User: I have a 93-residue minibinder against a bacterial FCP1 homology domain-containing protein.

The target sequence is: MRLIFLDFDGVLHPLEPESLGLERFCWLPVLTSLLSGHDDVQIVVHSTWRYEYTNPELRALLGPLGMRFAGSAPRAPREQAIETVLQANRAIEHHLVLDDDAREFSGTAVNLLLLDSQRGISDEQAQADVTAWLLSTATPEATAQGRDT

The starting design is: MKFSEKQIEELAELFLEEMREALEEAEGGIYTVDIDTFTFVANEDSVKLYAKGSEKVLMALEKSDTPEEAKFVIREQLRNPKALQEAVEKFLQ

The two are predicted to dock like this:
């Protein structure tokens, strides 16, 4: 099983989206499209939105990604919360953290993909990096591609 | 206004106590109570805090949260959101 730890602000919409004429979760379709065909990928929300929204509400906010929602991270500092989930679940073979705030991470404890707060997952390089992670960690990638010599 | 760490800890204990009482009162239904500048709305699984007369949620706790987890959220929300700080300032004086 593969797990994505998902932040909201600076990932699924820019910081302060109203000031840019954008709606909350405007980039949700981008992530939905990237994950298409990777049915084993689940989502844990580690956003500070978990301090204001209940788990059923977080699932609903994720819209088409709600079927992948596996819960919210424990109420603790972000990196510590993520480590707790990983330590409690040995079935997680690969993880990726989508976040825009490097100050919350030591740089060595989790597999962080750091996003630009103004572009989040809409950034083409960010999308390429998620795709590369999906391809390199997919089981059984060779049989799913059907590619032979 | 910034609160001292001692004030934050004292407020976290008070909010935890009130939110847990609201959860107990909500067994089998929805419980709403106004206390000073706050409205607590609980059901059997969770409790939300609002500033009185506002629809903006200031924080949410789940019944399954440990006391340590609940206090972590309360302390974080006391340190950052302006709306909670303003509501607490009115409550204190």
């Amino acid at each position: 099983m593969r797990l994505i730890f998902l932040d909201f602000d600076g990932v699924l919409h820019p910081l302060e989206p109203e000031s840019l004429g954008l709606e909350r979760f405007c980039w949700l379709p981008v992530l939905t499209s990237l994950l298409s065909g990777h049915d084993d990928v689940q989502i844990v929300v580690h956003s500070t939105w978990r301090y204001e929204y209940t788990n059923p509400e977080l699932r609903a906010l994720l819209g088409p990604l709600g079927m992948r929602f596996a819960g919210s991270a424990p109420r603790a500092p972000r990196e510590q919360a993520i480590e707790t989930v990983l330590q409690a679940n040995r079935a997680i073979e690969h993880h990726l953290v989508l976040d825009d705030d490097a100050r919350e991470f030591s740089g060595t404890a989790v597999n962080l993909l750091l996003l630009d707060s103004q572009r989040g997952i809409s950034d083409e390089q960010a999308q390429a990096d998620v795709t590369a992670w999906l391809l390199s960690t997919a089981t059984p990638e060779a049989t799913a591609q059907g590619r032979d010599t | 206004m910034k609160f001292s760490e001692k004030q934050i800890e004292e407020l976290a204990e008070l909010f935890l106590e009130e939110m847990r009482e609201a959860l107990e009162e909500a067994e089998g239904g929805i419980y709403t109570v106004d206390i000073d500048t706050f409205t607590f709305v609980a059901n059997e699984d969770s409790v939300k805090l609002y500033a009185k007369g506002s629809e903006k949620v200031l924080m949410a706790l789940e019944k399954s949260d440990t006391p340590e987890e609940a206090k972590f959220v309360i302390r974080e929300q006391l340190r950052n959101p302006k709306a909670l700080q303003e509501a607490v300032e009115k409550f204190l004086q």

How does it sit on the target?

Expert: Every structure and binding change discussed here is a computational prediction, not an experimental observation. The binder's fourth strand runs alongside the target, with A60 hydrogen bonding backbone to backbone with target Y51. Binder A60 and V57 rest against target E52, and binder E62 hydrogen bonds to the backbone of target N55.

From the binder's second helix, F72, V73, E76 and Q77 gather around target Y51, and Q77 also hydrogen bonds to target E52. Binder E69, F72 and V73 lie against R75 in a target loop. Salt bridges join binder D65 to target R75 and binder K48 to target E57. This design is the first baseline, and all substitutions are in the binder.

User: Characterise the effect of F72->M on binding to the target.

Expert: Unfavourable: predicted binding suffers badly. In the baseline, F72 on the second helix lies against target Y51, R75, A76 and P77. With methionine there, the binder has no reliable placement, so new contacts cannot be read. A flexible chain probably cannot replace the broad, rigid face that the ring offers this loop. The baseline keeps F72.

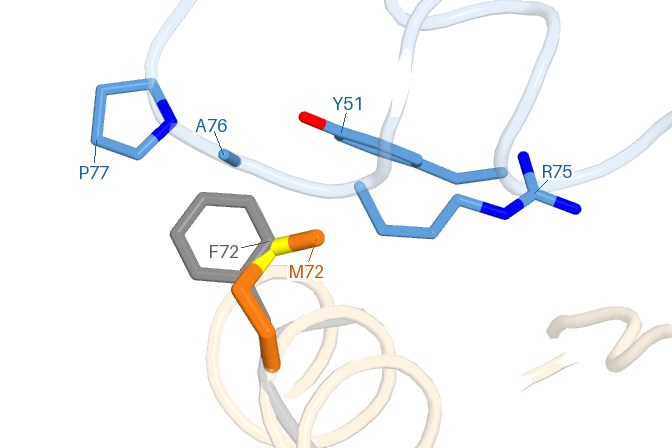
F72->M overlaid on the earlier pose near target Y51, R75, A76 and P77, with the old side chain gray, the new one orange and target residues blue. The close-ups each come from a single predicted structure, whose polar contacts are dashed; only those that persist from model to model count as bonds in the text.

User: Can you tell me whether K48->E damages the interface?

Expert: Yes, binding is predicted to suffer severely. K48, on the third strand, forms a salt bridge with target E57. Glutamate would put a negative charge opposite another, plausibly turning attraction into repulsion, and the variant finds no dependable binding position. The baseline is unchanged.

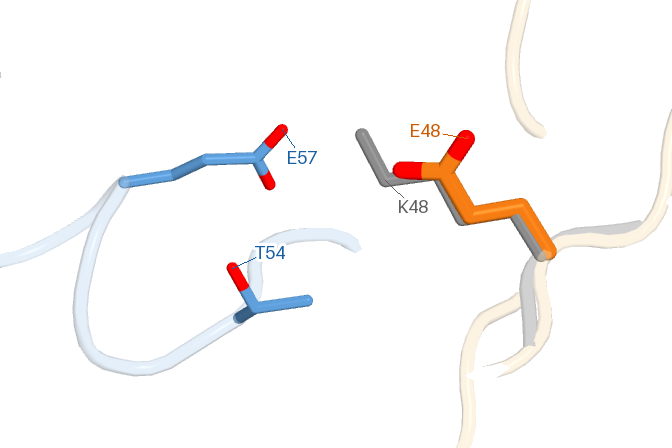
K48->E overlaid on the earlier pose, with target T54 and E57.

User: Does L58->Y + F72->M weaken or strengthen binding?

Expert: It weakens predicted binding greatly. L58, on the fourth strand, only grazes target E52, while F72 covers target Y51 and the R75 loop. The variant cannot be placed with confidence. F72->M alone does comparable damage, so tyrosine evidently offers no rescue, though its own effect is unknown. Neither substitution is kept.

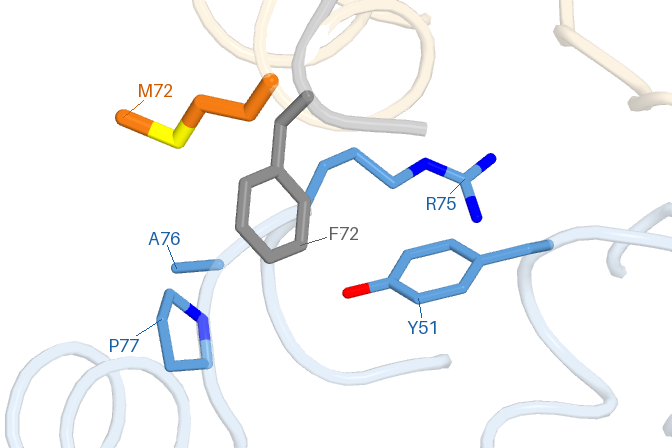
F72->M with target Y51, R75, A76 and P77.

User: Rate K56->I + V73->I as a modification to the binder.

Expert: Very harmful, by prediction. K56 sits in a loop and just brushes target E52, and V73 on the second helix nestles against target Y51 and R75. No trustworthy arrangement emerges for the variant. Isoleucine's extra carbon might crowd position 73, or losing a positive charge near the acidic E52 might matter, but the pair cannot separate these explanations. The baseline stands.

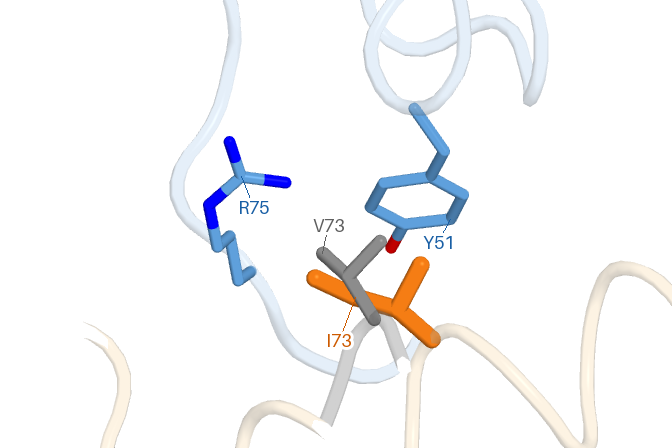
V73->I with target Y51 and R75.

User: How does E62->Y + V73->A change affinity for the target?

Expert: It lowers the predicted affinity. On the fourth strand, Y62 retains the hydrogen bond that E62 makes to the backbone of target N55 and adds packing against target T54. A73 still touches target Y51 and R75. Elsewhere, binder A60 gains a backbone hydrogen bond to target R75, while binder E69 loses its bond to that residue's backbone.

Alanine may fill the space less well than valine, but neither substitution is tested alone. Gaining contacts does not guarantee a better design, and both are dropped.

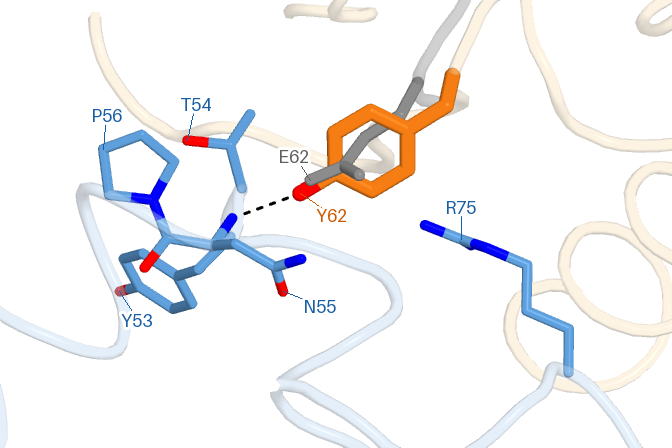
E62->Y with target Y53, T54, N55, P56 and R75.

User: What's the effect of K48->A + E69->R on binding?

Expert: Negative, and the predicted loss is large. Alanine cannot make the K48 salt bridge to target E57. E69, on the second helix, lies against target R75 and hydrogen bonds to its backbone, so arginine there would bring like charges together. Either change could explain why the binder no longer settles into a credible position. The baseline stays.

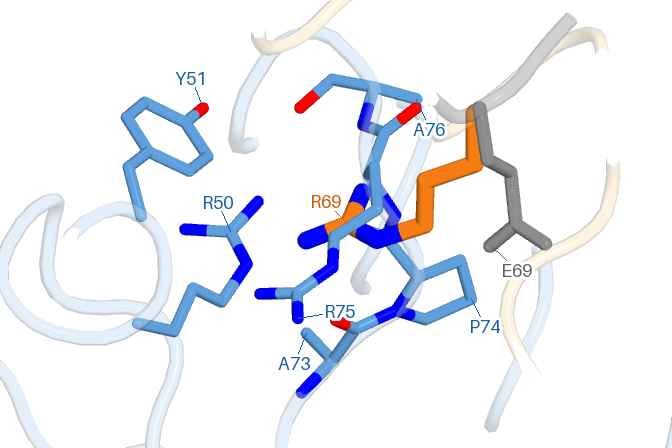
E69->R overlaid on the earlier pose, with target R50, Y51, A73, P74, R75 and A76.

User: Characterise the effect of E69->L on binding.

Expert: Unfavourable: computed binding falls steeply. Leucine could in principle still lean on target R75, but it has neither glutamate's negative charge nor its hydrogen-bonding oxygens, and the complex becomes too uncertain to describe. This suggests that the spot beside R75 prefers an acidic side chain to a greasy one. E69 remains.

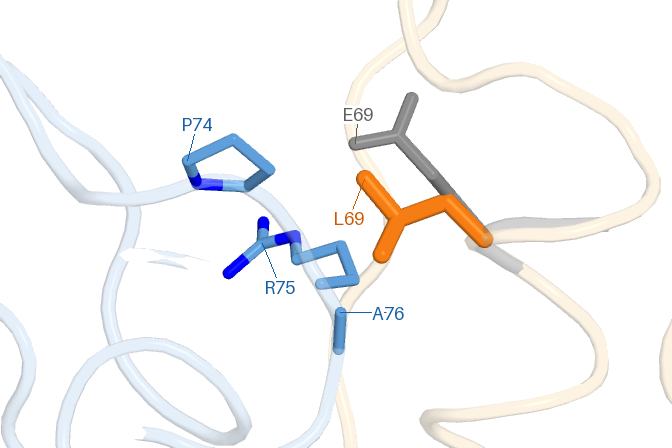
E69->L overlaid on the earlier pose, with target P74, R75 and A76.

User: Would you be able to tell me whether Q77->R + P81->H damages the interface?

Expert: No, it is predicted to benefit binding. On the second helix, R77 keeps glutamine's packing against target Y51 and turns the hydrogen bond with target E52 into a salt bridge. In the following loop, P81 has no consistent target contact, whereas H81 hydrogen bonds to E52. A positive charge and another hydrogen bond donor both suit that carboxylate, though the credit cannot be divided between them.

Binder E69 loses its hydrogen bond to the backbone of target R75, so that bond seems dispensable here and may not be the whole explanation for the leucine result. This design becomes the baseline.

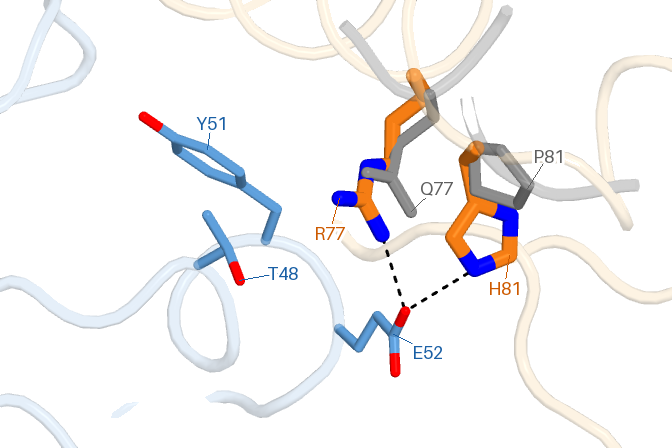
Q77->R + P81->H with target T48, Y51 and E52.

User: Does A60->V weaken or strengthen binding?

Expert: It strengthens it, according to the prediction. A60, on the fourth strand, pairs its backbone with target Y51 and touches target E52. Valine preserves both and extends the packing to target Y51 and Y53, while binder D65 gains packing against target R75. Valine's branched side chain suits a strand and probably fills room that alanine leaves empty. V60 joins R77 and H81 in the baseline.

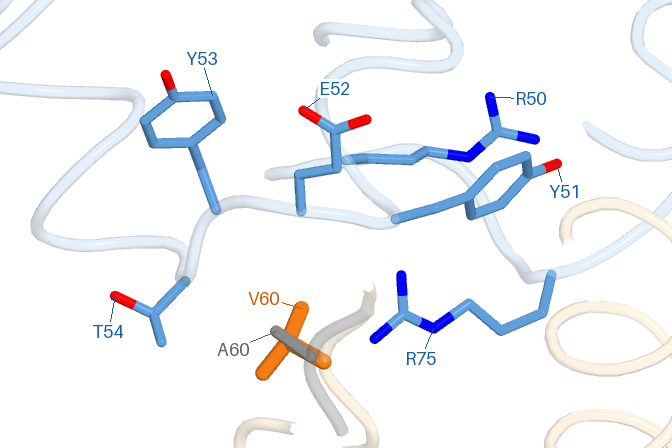
A60->V with target R50, Y51, E52, Y53, T54 and R75.

User: Rate L58->F + F72->D as a modification.

Expert: Harmful, with a large predicted loss. F58 skims target E52 just as leucine does. F72 rests on target R75, A76 and P77 in this baseline, but D72 holds no lasting contact. Binder V60 also loses its packing on target Y51, and binder D65 and E69 lose theirs on target R75.

Losing the ring is the likelier cause, in keeping with the methionine result, although F58 may contribute. An acid near an arginine apparently cannot replace that nonpolar surface. Neither substitution is carried forward.

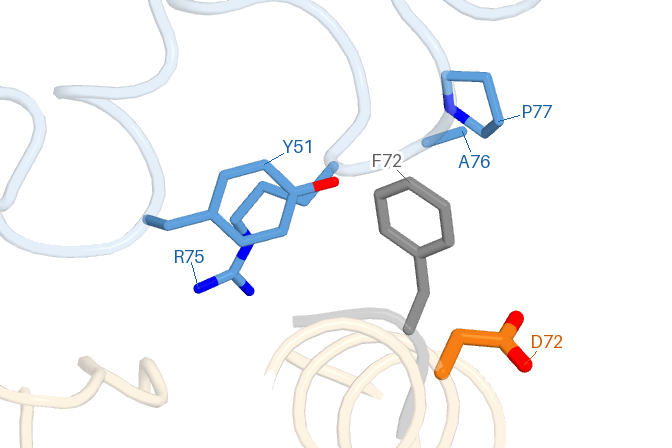
F72->D with target Y51, R75, A76 and P77.

User: How does V73->E change affinity?

Expert: It lowers the expected affinity sharply. V73 tucks against target Y51 and R75, and with glutamate the binder has no well-defined position. Burying a longer, charged side chain there probably costs more than any attraction to R75 repays. The baseline keeps valine.

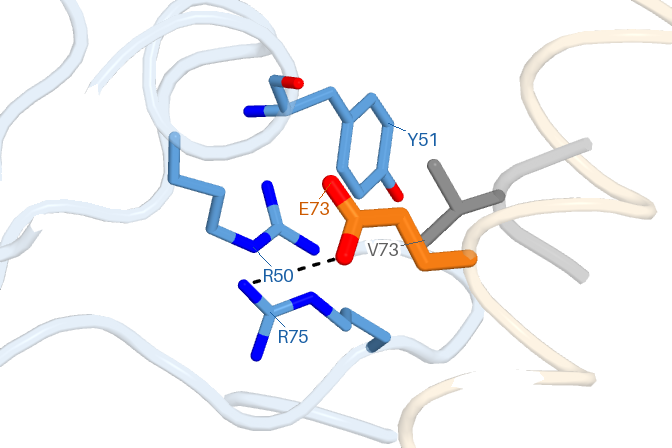
V73->E with target R50, Y51 and R75.

User: What's the effect of E76->M on binding?

Expert: Negative: the prediction is for weaker binding. Glutamate and methionine both lie against target Y51 from the second helix, so the contacts do not explain the decline. A more hydrophobic residue beside an aromatic ring is not automatically an improvement. E76 stays.

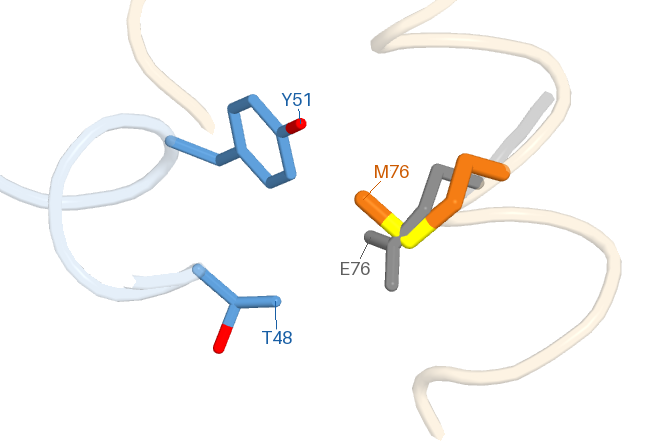
E76->M with target T48 and Y51.

User: Characterise the effect of S64->D on binding.

Expert: Neutral: predicted binding is essentially unaltered. Position 64 is in the loop next to binder D65, but neither serine nor aspartate engages the target consistently, so the added charge seems to find no partner. The baseline keeps serine.

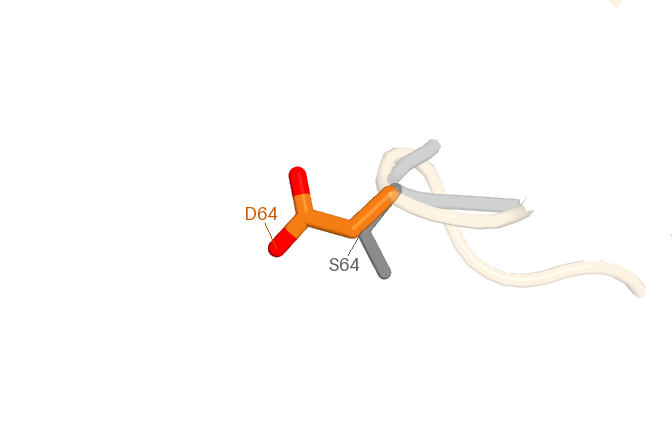
S64->D, with no target residue close enough to draw.

User: Can you tell me whether E18->L damages the interface?

Expert: No, binding is expected to hold at about the same level. Position 18 is on the first helix, clear of the target with either side chain, so leucine has no target surface to cover. It is not adopted.

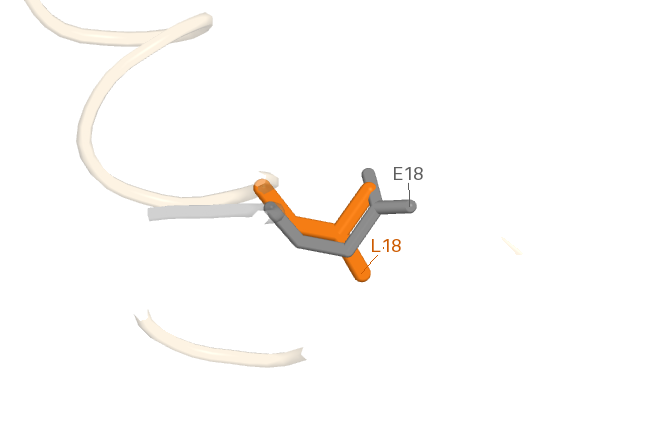
E18->L, with no target residue near enough to show.

User: Does R20->K weaken or strengthen binding?

Expert: Neither; modelled binding is roughly steady. This swap on the first helix preserves the positive charge, and neither residue has a regular contact with the target. R20 remains in the baseline.

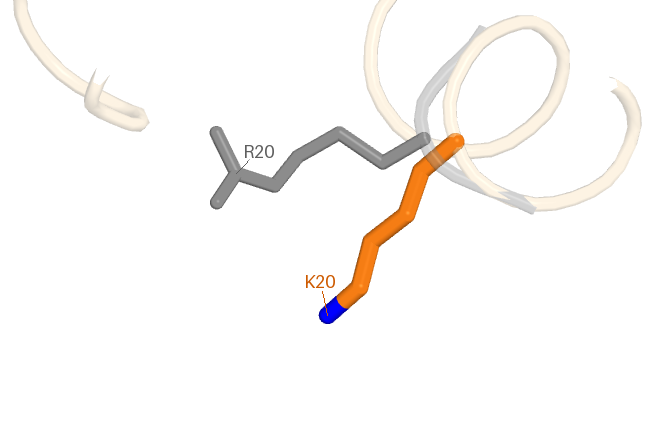
R20->K, with no target residue within drawing range.

User: Rate L84->F as a modification.

Expert: Neutral, as far as the prediction goes. On the third helix, neither leucine nor the bulkier phenylalanine stays in touch with the target, which probably explains the lack of effect. The baseline is unchanged.

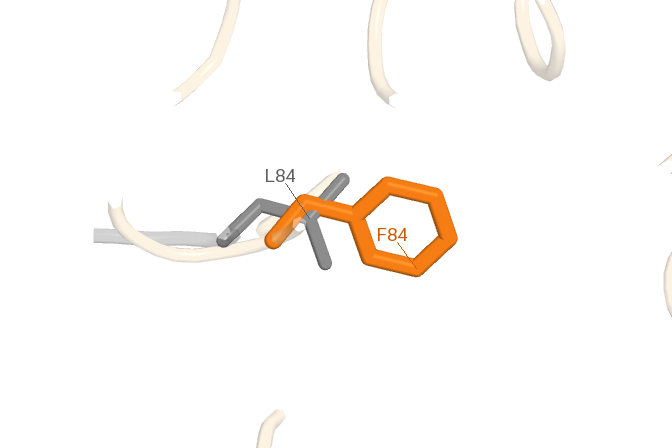
L84->F, with no target residue close enough to appear.

User: How does E62->S + V73->E change affinity?

Expert: It lowers predicted affinity by a wide margin. In this baseline, E62 only brushes target N55 and R75, while V73 sits against target Y51 and R75. The variant has no convincing bound arrangement. V73->E does similar harm alone, so serine fails to compensate, and its own effect is unresolved. Both are discarded.

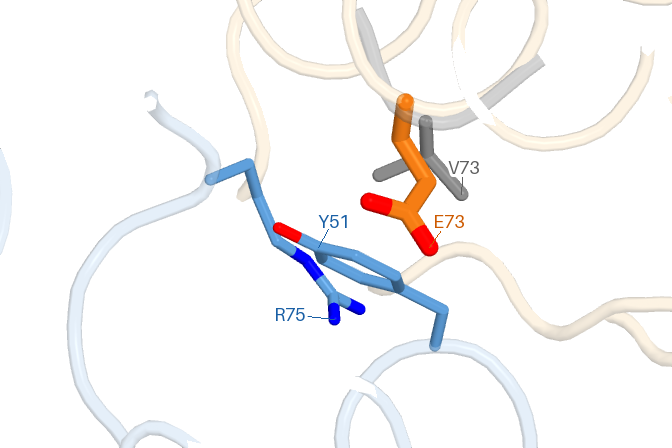
V73->E overlaid on the earlier pose, with target Y51 and R75.

User: Which design is best overall?

Expert: The one carrying A60->V + Q77->R + P81->H. It is predicted to bind far better than the starting design, and its interface is modelled with confidence.

Its sequence is: MKFSEKQIEELAELFLEEMREALEEAEGGIYTVDIDTFTFVANEDSVKLYAKGSEKVLMVLEKSDTPEEAKFVIRERLRNHKALQEAVEKFLQ

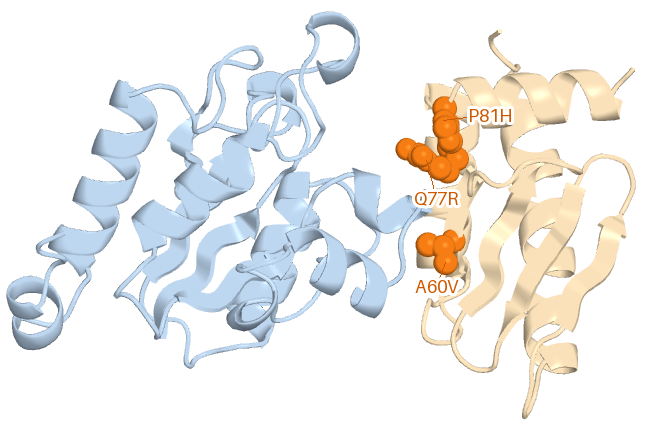
The whole final complex, with the target pale blue, the binder pale orange and the side chains that differ from the start as orange spheres.

User: What does this target want from a binder?

Expert: The predictions favour close nonpolar packing around target Y51 and the R75 loop, bordered by complementary charges. In the binder, that means an aromatic ring at 72 against target R75, A76 and P77, a compact valine at 73, and valine at 60, whose backbone pairs with target Y51. Binder V57 adds packing against target E52.

At the edges, they favour binder K48 opposite target E57, R77 and H81 together at target E52, and the acidic D65 and E69 beside target R75. At binder position 76, glutamate is preferred to methionine.

They argue against removing the ring at 72, putting acid at 48 or 73, or making 69 hydrophobic. The substitutions tried at 18, 20, 64 and 84, which make no sustained target contact, leave predicted binding about where it is.